# Nanobody mutations against nucleoid-associated protein X274_07560

Target, from Petrotogaceae: MAKKIRGLGGRSLKGSGGKKNDIMKLMQEAQKTQELMEQEMKKFENELSLKDFEATSGGGVVKVIVSGDLRIKDIEISDELEDEEFEIIKDMIIAAANEALEKAKKFKEEETEKISQKYLGGLNLGL

Starting nanobody, numbered sequentially: QVQLQESGGGLVQAGGSLRLSCAASEHTFGAVFIGWFRQAPGKEREFVAAIRGLDDSTYYADSVKGRFTISRDNAKRTQYLQMSSLKPEDTAVYYCAAILILIDGFPVELLLYWGQGTQVTVSS

Predicted starting complex, target first:
Amino acid sequence: MAKKIRGLGGRSLKGSGGKKNDIMKLMQEAQKTQELMEQEMKKFENELSLKDFEATSGGGVVKVIVSGDLRIKDIEISDELEDEEFEIIKDMIIAAANEALEKAKKFKEEETEKISQKYLGGLNLGL
Amino acid sequence: QVQLQESGGGLVQAGGSLRLSCAASEHTFGAVFIGWFRQAPGKEREFVAAIRGLDDSTYYADSVKGRFTISRDNAKRTQYLQMSSLKPEDTAVYYCAAILILIDGFPVELLLYWGQGTQVTVSS
């Protein structure tokens, strides 16, 4: 069973009838931690949207560049493909695009985990 | 969804000891606090003990200080409540709890999860 607690000042953690000061102190610490992590996540997401990720296919004849917010910024196609079948070119674009997107996704996951470990501990606590 | 599963409850005589365990589901989230609450018949659920995830600092309700010890085993993803010098007023359903921060999306969410509870009955 789960009970959501959201946001600064909007919810209280209820679970005790007799020791409200102890619970309030734990609540305040958790809320402060949430606020700091949210501030850091906002900053990271802004920085991520300005970062580029790229990948190639066909030994370098197709390159796709994406932003960290998963938008395709550019597709570079070599003149070597002038005589290539359209389906082959499409496959190369898809391959490079998916690889570039995966790089961006992995980077976000790794950086988000660093933020989590900074505030919640270096060892995974099993939840 | 995160699920918490308690074990170790039962019937024990006053002055006795009991060890509760709480295991988490396979979902992995950063916990700000993990701990225990209890609810006696006709009363509201009350705080018992907690461990802070960041540094293992421990916190206890005044009514259990010196008698209960909370700990965890990170390798097993399990937390424990060692209860000693038990009194009839410790009789309650004991709930494992976790306060988590999710950063899977925006906004960053603060969540409280509960187990289903395990009965502890202390006879005089």

None of these binders was made or tested; all structures and binding effects are predictions.

## F29R/V32F/G53A/L112E

Problem: In the binder, CDR1's F29 has no steady partner and V32 touches target A30. CDR2's G53 grazes target L120 and L125, while CDR3's L112 pairs backbones with target K3. These mutations would impair recognition. True?

Solution: Not true; predicted recognition improves, making this the current lead. R29 forms a salt bridge with target E113, and F32 spreads across target L26, E29, A30, T33 and L120. E112 keeps the backbone pairing. Added charge pairing and buried surface may both help.

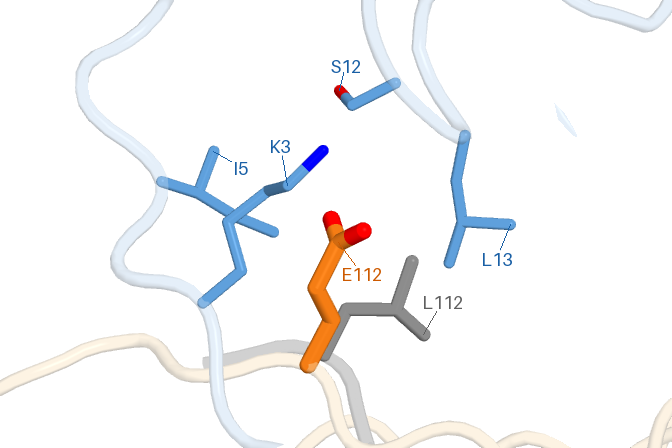
L112E beside target K3, I5, S12 and L13, with the old side chain gray, the new orange and the target blue. Only one of the repeated predictions is pictured each time, with dashes for its possible hydrogen bonds; the text follows the consensus of the predictions, so the two can differ.

## R29N/G30L/F33V/I101N

Problem: Binder R29 pairs with target E113, and G30 hydrogen-bonds to target N124. Binder F33 covers target I23, L26 and M27; I101 meets target T33, Q34, M37 and L120. Does this mutant improve binding?

Solution: No, predicted binding is far worse, and no reliable pose emerges. Removing a charge and weakening two hydrophobic anchors may be responsible.

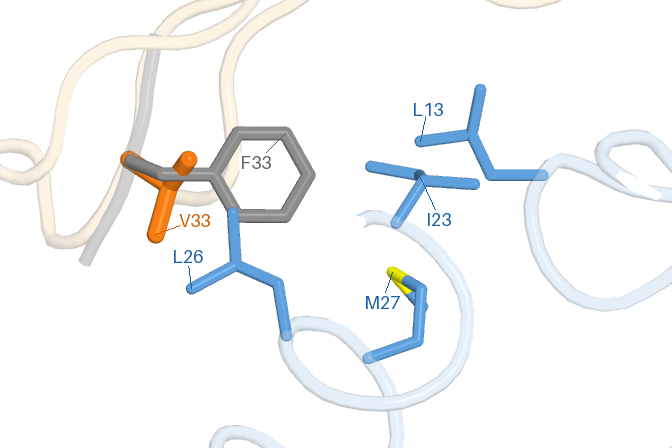
F33V overlaid on the earlier pose, near target I23, L26 and M27.

## A31G/F32L/Y59P/F106V

Problem: Binder A31 touches target L125, F32 covers the helix around target A30, Y59 meets target D22 and L26, and F106 meets target E38 and K42. Does this variant enhance binding?

Solution: No, predicted binding is essentially unaltered, so the lead stays. L32 covers less and P59 loses its partners, but V106 adds target M41 and E45, perhaps compensating.

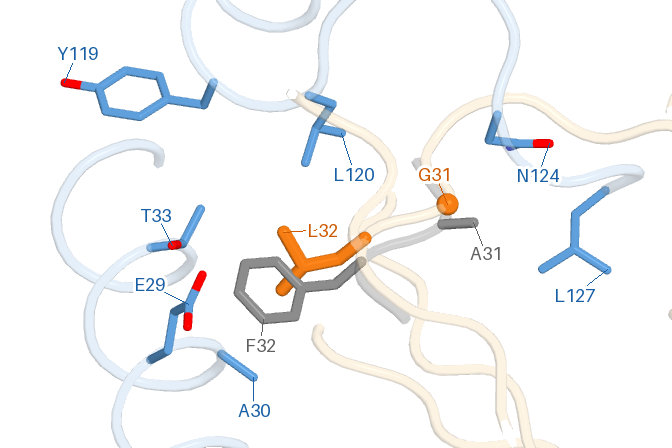
F32L/A31G near target E29, A30, T33 and L120.

## T28I/L54I/E109T

Problem: Binder T28 touches target L127 and hydrogen-bonds to N124, L54 touches target L120, and E109 forms a salt bridge with target K4. Briefly: these mutations and binding?

Solution: Little predicted effect, and none is kept. The isoleucines retain target L127 and L120, while T109 loses the salt bridge, possibly masking a gain.

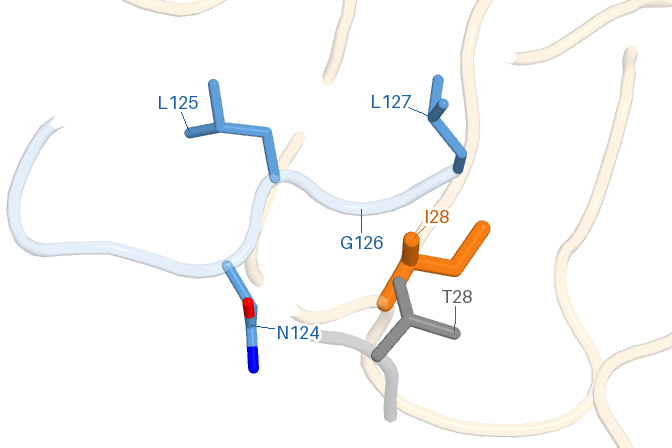
T28I beside target N124 through L127.

## T28I/L54I/L100V

Problem: Binder T28 and L54 again start against target L127 and L120; L100 in CDR3 has no steady partner. Does this combination make a better binder?

Solution: Yes, a predicted improvement and the new lead. I28 pairs backbones with target L127, and I54 adds target G121. V100 makes no steady contact, so the difference from the previous mutant could reflect retaining E109 or an indirect effect of V100.

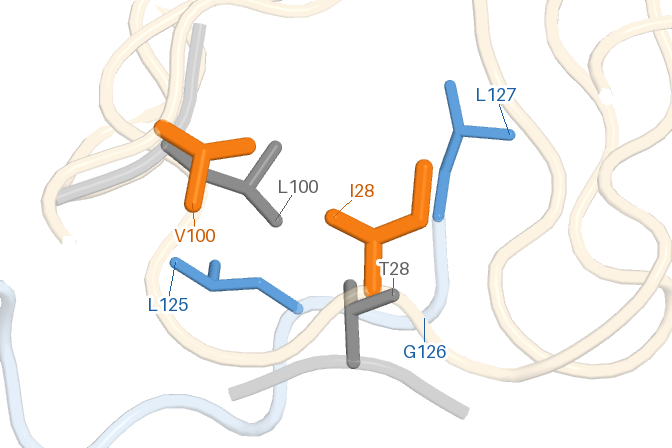
T28I/L100V with target L125, G126 and L127.

## G30Y/F32W/F33Y

Problem: Binder G30 grazes target L120, while F32 and F33 cover the target helix from I23 to T33. Enlarging all three would impair recognition. True?

Solution: True; predicted recognition falls sharply, with no dependable placement of the binder. CDR1 may lack room for so much bulk.

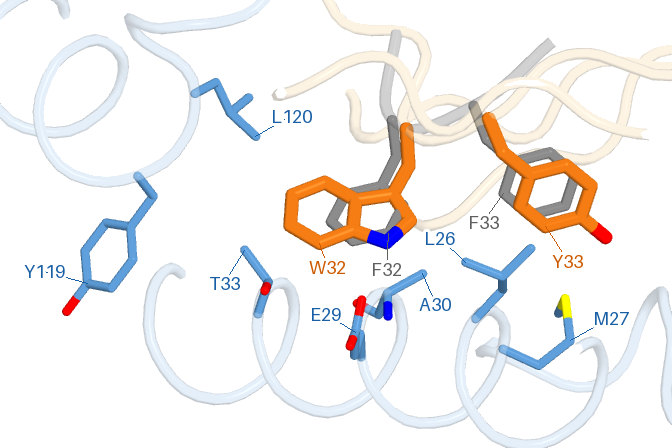
F32W/F33Y near target L26, M27, E29, A30 and T33.

## A31V/I34L/D104S/P107T

Problem: Binder A31 skims the target's C-terminal tail, and I34 touches its L127. Binder D104 has no steady partner, and P107 grazes target E38. Does this mutant improve binding?

Solution: Yes, in the prediction, and it becomes the current lead. V31 meets target G126 and L34 keeps L127. Neither S104 nor T107 makes steady contact, but binder F106 gains target F44 and L48, suggesting that CDR3 settles more favorably.

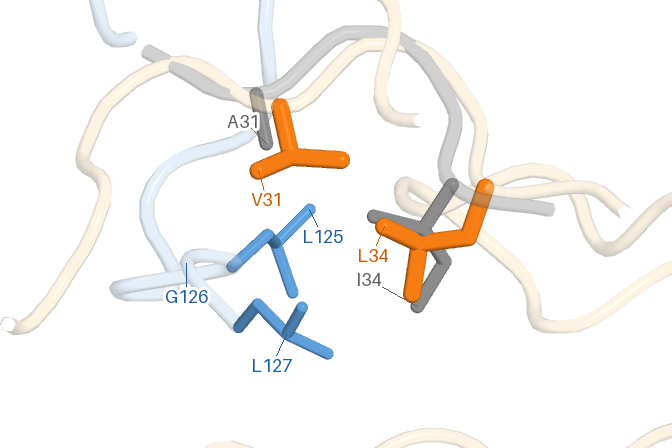
A31V/I34L beside target L125, G126 and L127.

## H27W/I28N/F106I/E112K

Problem: Binder H27 and I28 hold target G126 and L127. Binder F106 contacts target F44, E45, L48 and K108, and E112 pairs backbones with target K3. Does this variant enhance binding?

Solution: No, it reduces predicted binding. W27 and N28 only brush the tail, I106 loses target F44 and L48, and K112 shifts its pairing to target I5. Poorer hydrophobic coverage is a plausible cause.

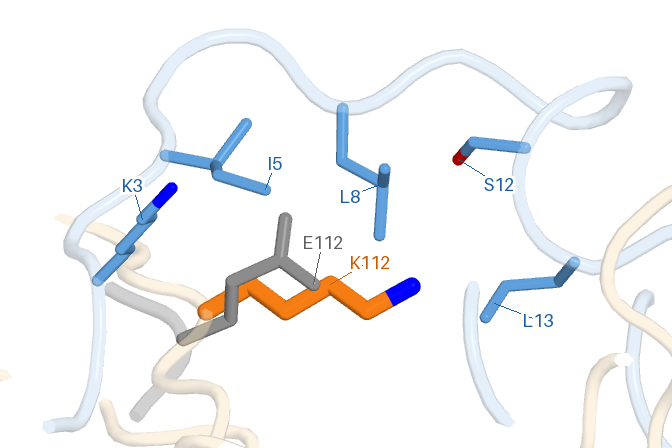
E112K near target K3, I5 and L8.

## I101F/G105P/L111K

Problem: Binder I101 nestles among target T33, Q34, M37 and L120, G105 skims target M41 and K108, and L111 lies against target K4. Briefly: these mutations and binding?

Solution: A large predicted impairment. F101 adds target A30, but K111 loses K4, and binder I103 loses target M41 and T112. Proline may distort CDR3, and lysine may be repelled by the target's basic N-terminus.

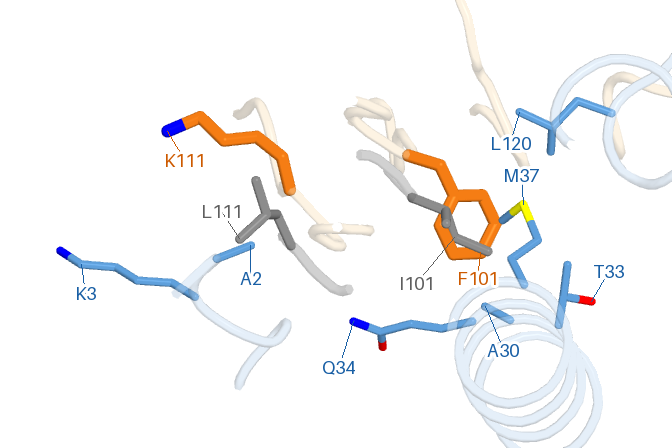
I101F/L111K with target K3, T33, Q34, M37 and L120.

## H27L/F32Y/L34R/T107K

Problem: Binder H27 and L34 touch the target's tail, F32 rests on target E29, A30 and T33, and T107 has no steady partner. Does this set make a better binder?

Solution: No, it is predicted to be about the same and is not kept. Y32 hydrogen-bonds to target E29 and R34 retains target L127, but binder I28 loses its backbone bond, perhaps cancelling the gain.

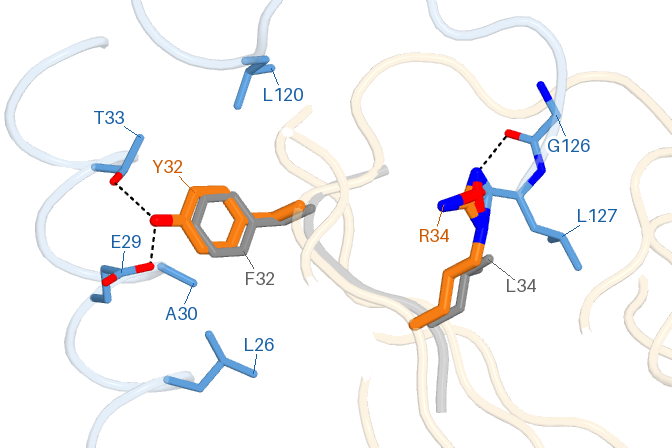
F32Y/L34R near target E29, A30, T33 and L127.

## R29K/V31A/F33L/L34H

Problem: Binder R29 pairs with target E113, V31 and L34 touch the target's tail, and F33 covers target I23, L26 and M27. These mutations would impair recognition. True?

Solution: Not true; predicted recognition stays about steady, and the lead stands. Yet K29, A31 and H34 lack steady partners, and L33 retains only target L26. The contacts do not explain this tolerance.

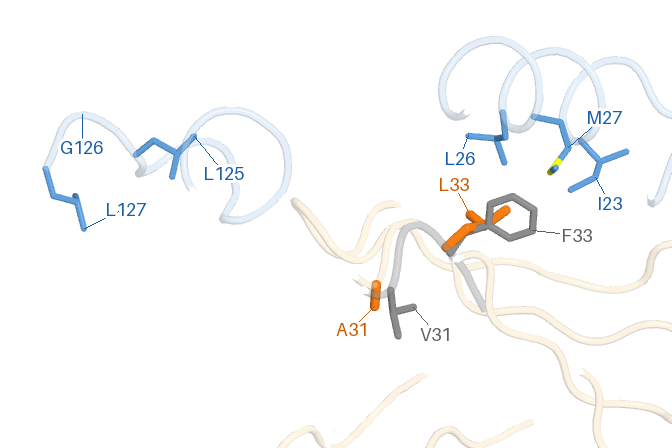
F33L/V31A with target I23, L26, M27 and G126.

## F32L/A50S/Y59M/Y113F

Problem: Binder F32 sits by target A30, A50 grazes target I23 and L26, Y59 touches target D22 and L26, and Y113 meets target A2. Does this mutant improve binding?

Solution: No, predicted binding worsens. S50 gains target L26, but M59 scarcely reaches the helix, and binder F33 loses target I23 and M27. Since an earlier mutant tolerated replacing both F32 and Y59, the combination probably matters.

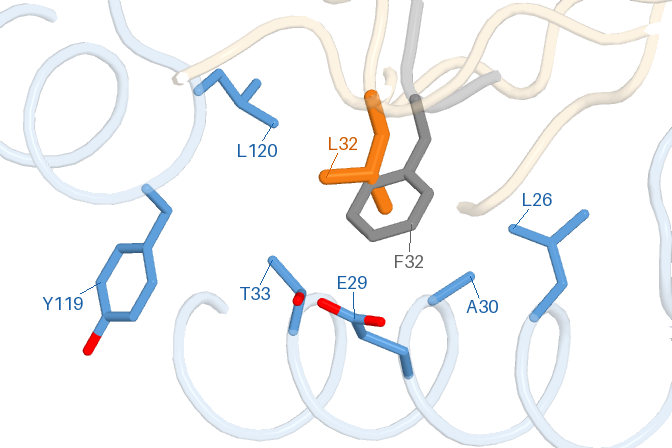
F32L near target E29, A30, T33 and L120.

## F32N/L34A/R52G/L110F

Problem: Binder F32 covers target A30, L34 touches target L127, and R52 forms a salt bridge with target E29. Binder L110 pairs backbones with target I5 and contacts target A30, Q31 and Q34. Does this variant enhance binding?

Solution: No, predicted binding drops greatly, and the pose is uncertain. Three side chains shrink, probably sacrificing contacts, while F110 may crowd the helix.

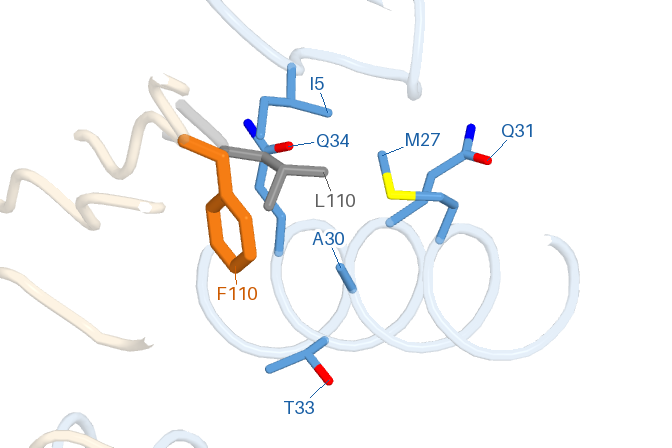
L110F near target I5, A30, Q31 and Q34.

## F32W/F33Y/G105S

Problem: Binder F32 and F33 cover the target helix from I23 to T33, and G105 skims target M41 and K108. Briefly: these mutations and binding?

Solution: A predicted impairment, although the aromatics keep their partners and S105 hydrogen-bonds to target K108. Binder I103 loses target T112, hinting at a poorer CDR3 fit. The earlier mutant pairing these aromatics with G30Y fell further, which casts suspicion on Y30.

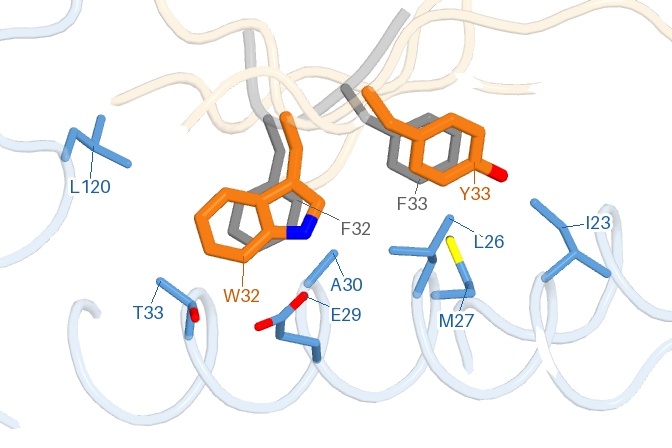
F32W/F33Y against target I23, L26, M27, A30 and T33.

## G30A/G105S/V108Q/E109S

Problem: Binder G30 and G105 lightly touch the target, V108 contacts target Q34, M37, E38 and M41, and E109 pairs with target K4. Do these mutations make a better binder?

Solution: No, a much worse one in the prediction. The pose shifts, Q108 keeps only target E38, and S109 loses the salt bridge. Because an earlier mutant tolerated losing that bridge, polar Q108 or the added methyl of A30 seems likelier to be responsible.

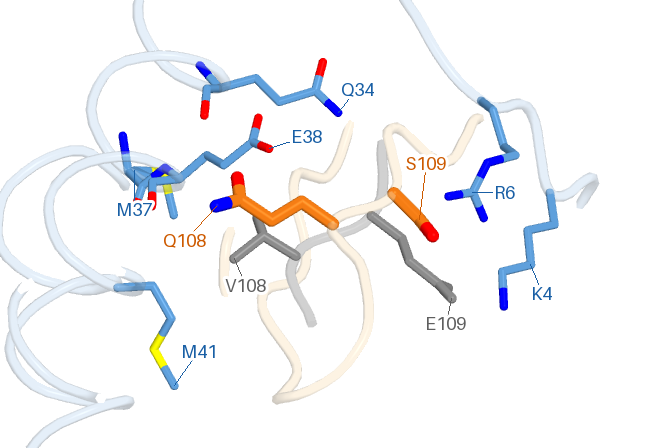
V108Q/E109S near target K4, Q34, M37, E38 and M41.

## What the predictions favor

The best design combines F29R/V32F/G53A/L112E, T28I/L54I/L100V and A31V/I34L/D104S/P107T. It is predicted to bind far better than the start, with a confidently modelled interface.

Its sequence: QVQLQESGGGLVQAGGSLRLSCAASEHIRGVFFLGWFRQAPGKEREFVAAIRAIDDSTYYADSVKGRFTISRDNAKRTQYLQMSSLKPEDTAVYYCAAIVILISGFTVELLEYWGQGTQVTVSS

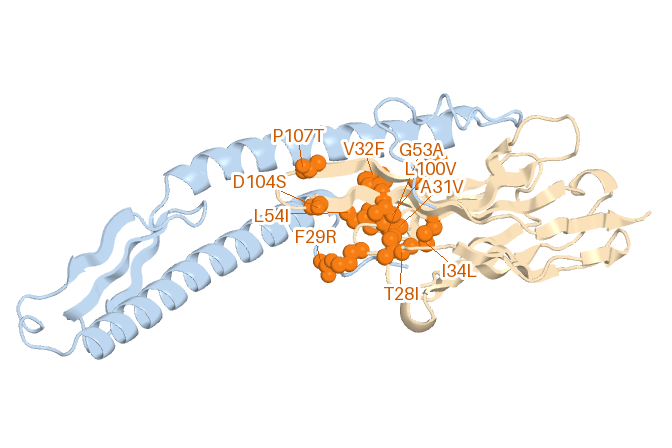
The final complex, with the target pale blue, the binder pale orange and mutated side chains as orange spheres.

The predictions favor hydrophobic coverage of the target's helices: binder F32 and F33 along target I23 to T33, aliphatic I101, I103 and V108 around target M37 and M41, and F106 against target F44 and L48. Binder I28 holds target L127, while L110 and E112 pair backbones with the target's N-terminus. Binder R29, R52 and E109 complement target E113, E29 and K4, although the bridges from R29 and E109 appear dispensable in some combinations.

They disfavor mutants that replace binder G30 or G105, put polar residues at 101 or 108, or add lysine at 111 or 112. Each of these came with other mutations, so individual blame remains an inference.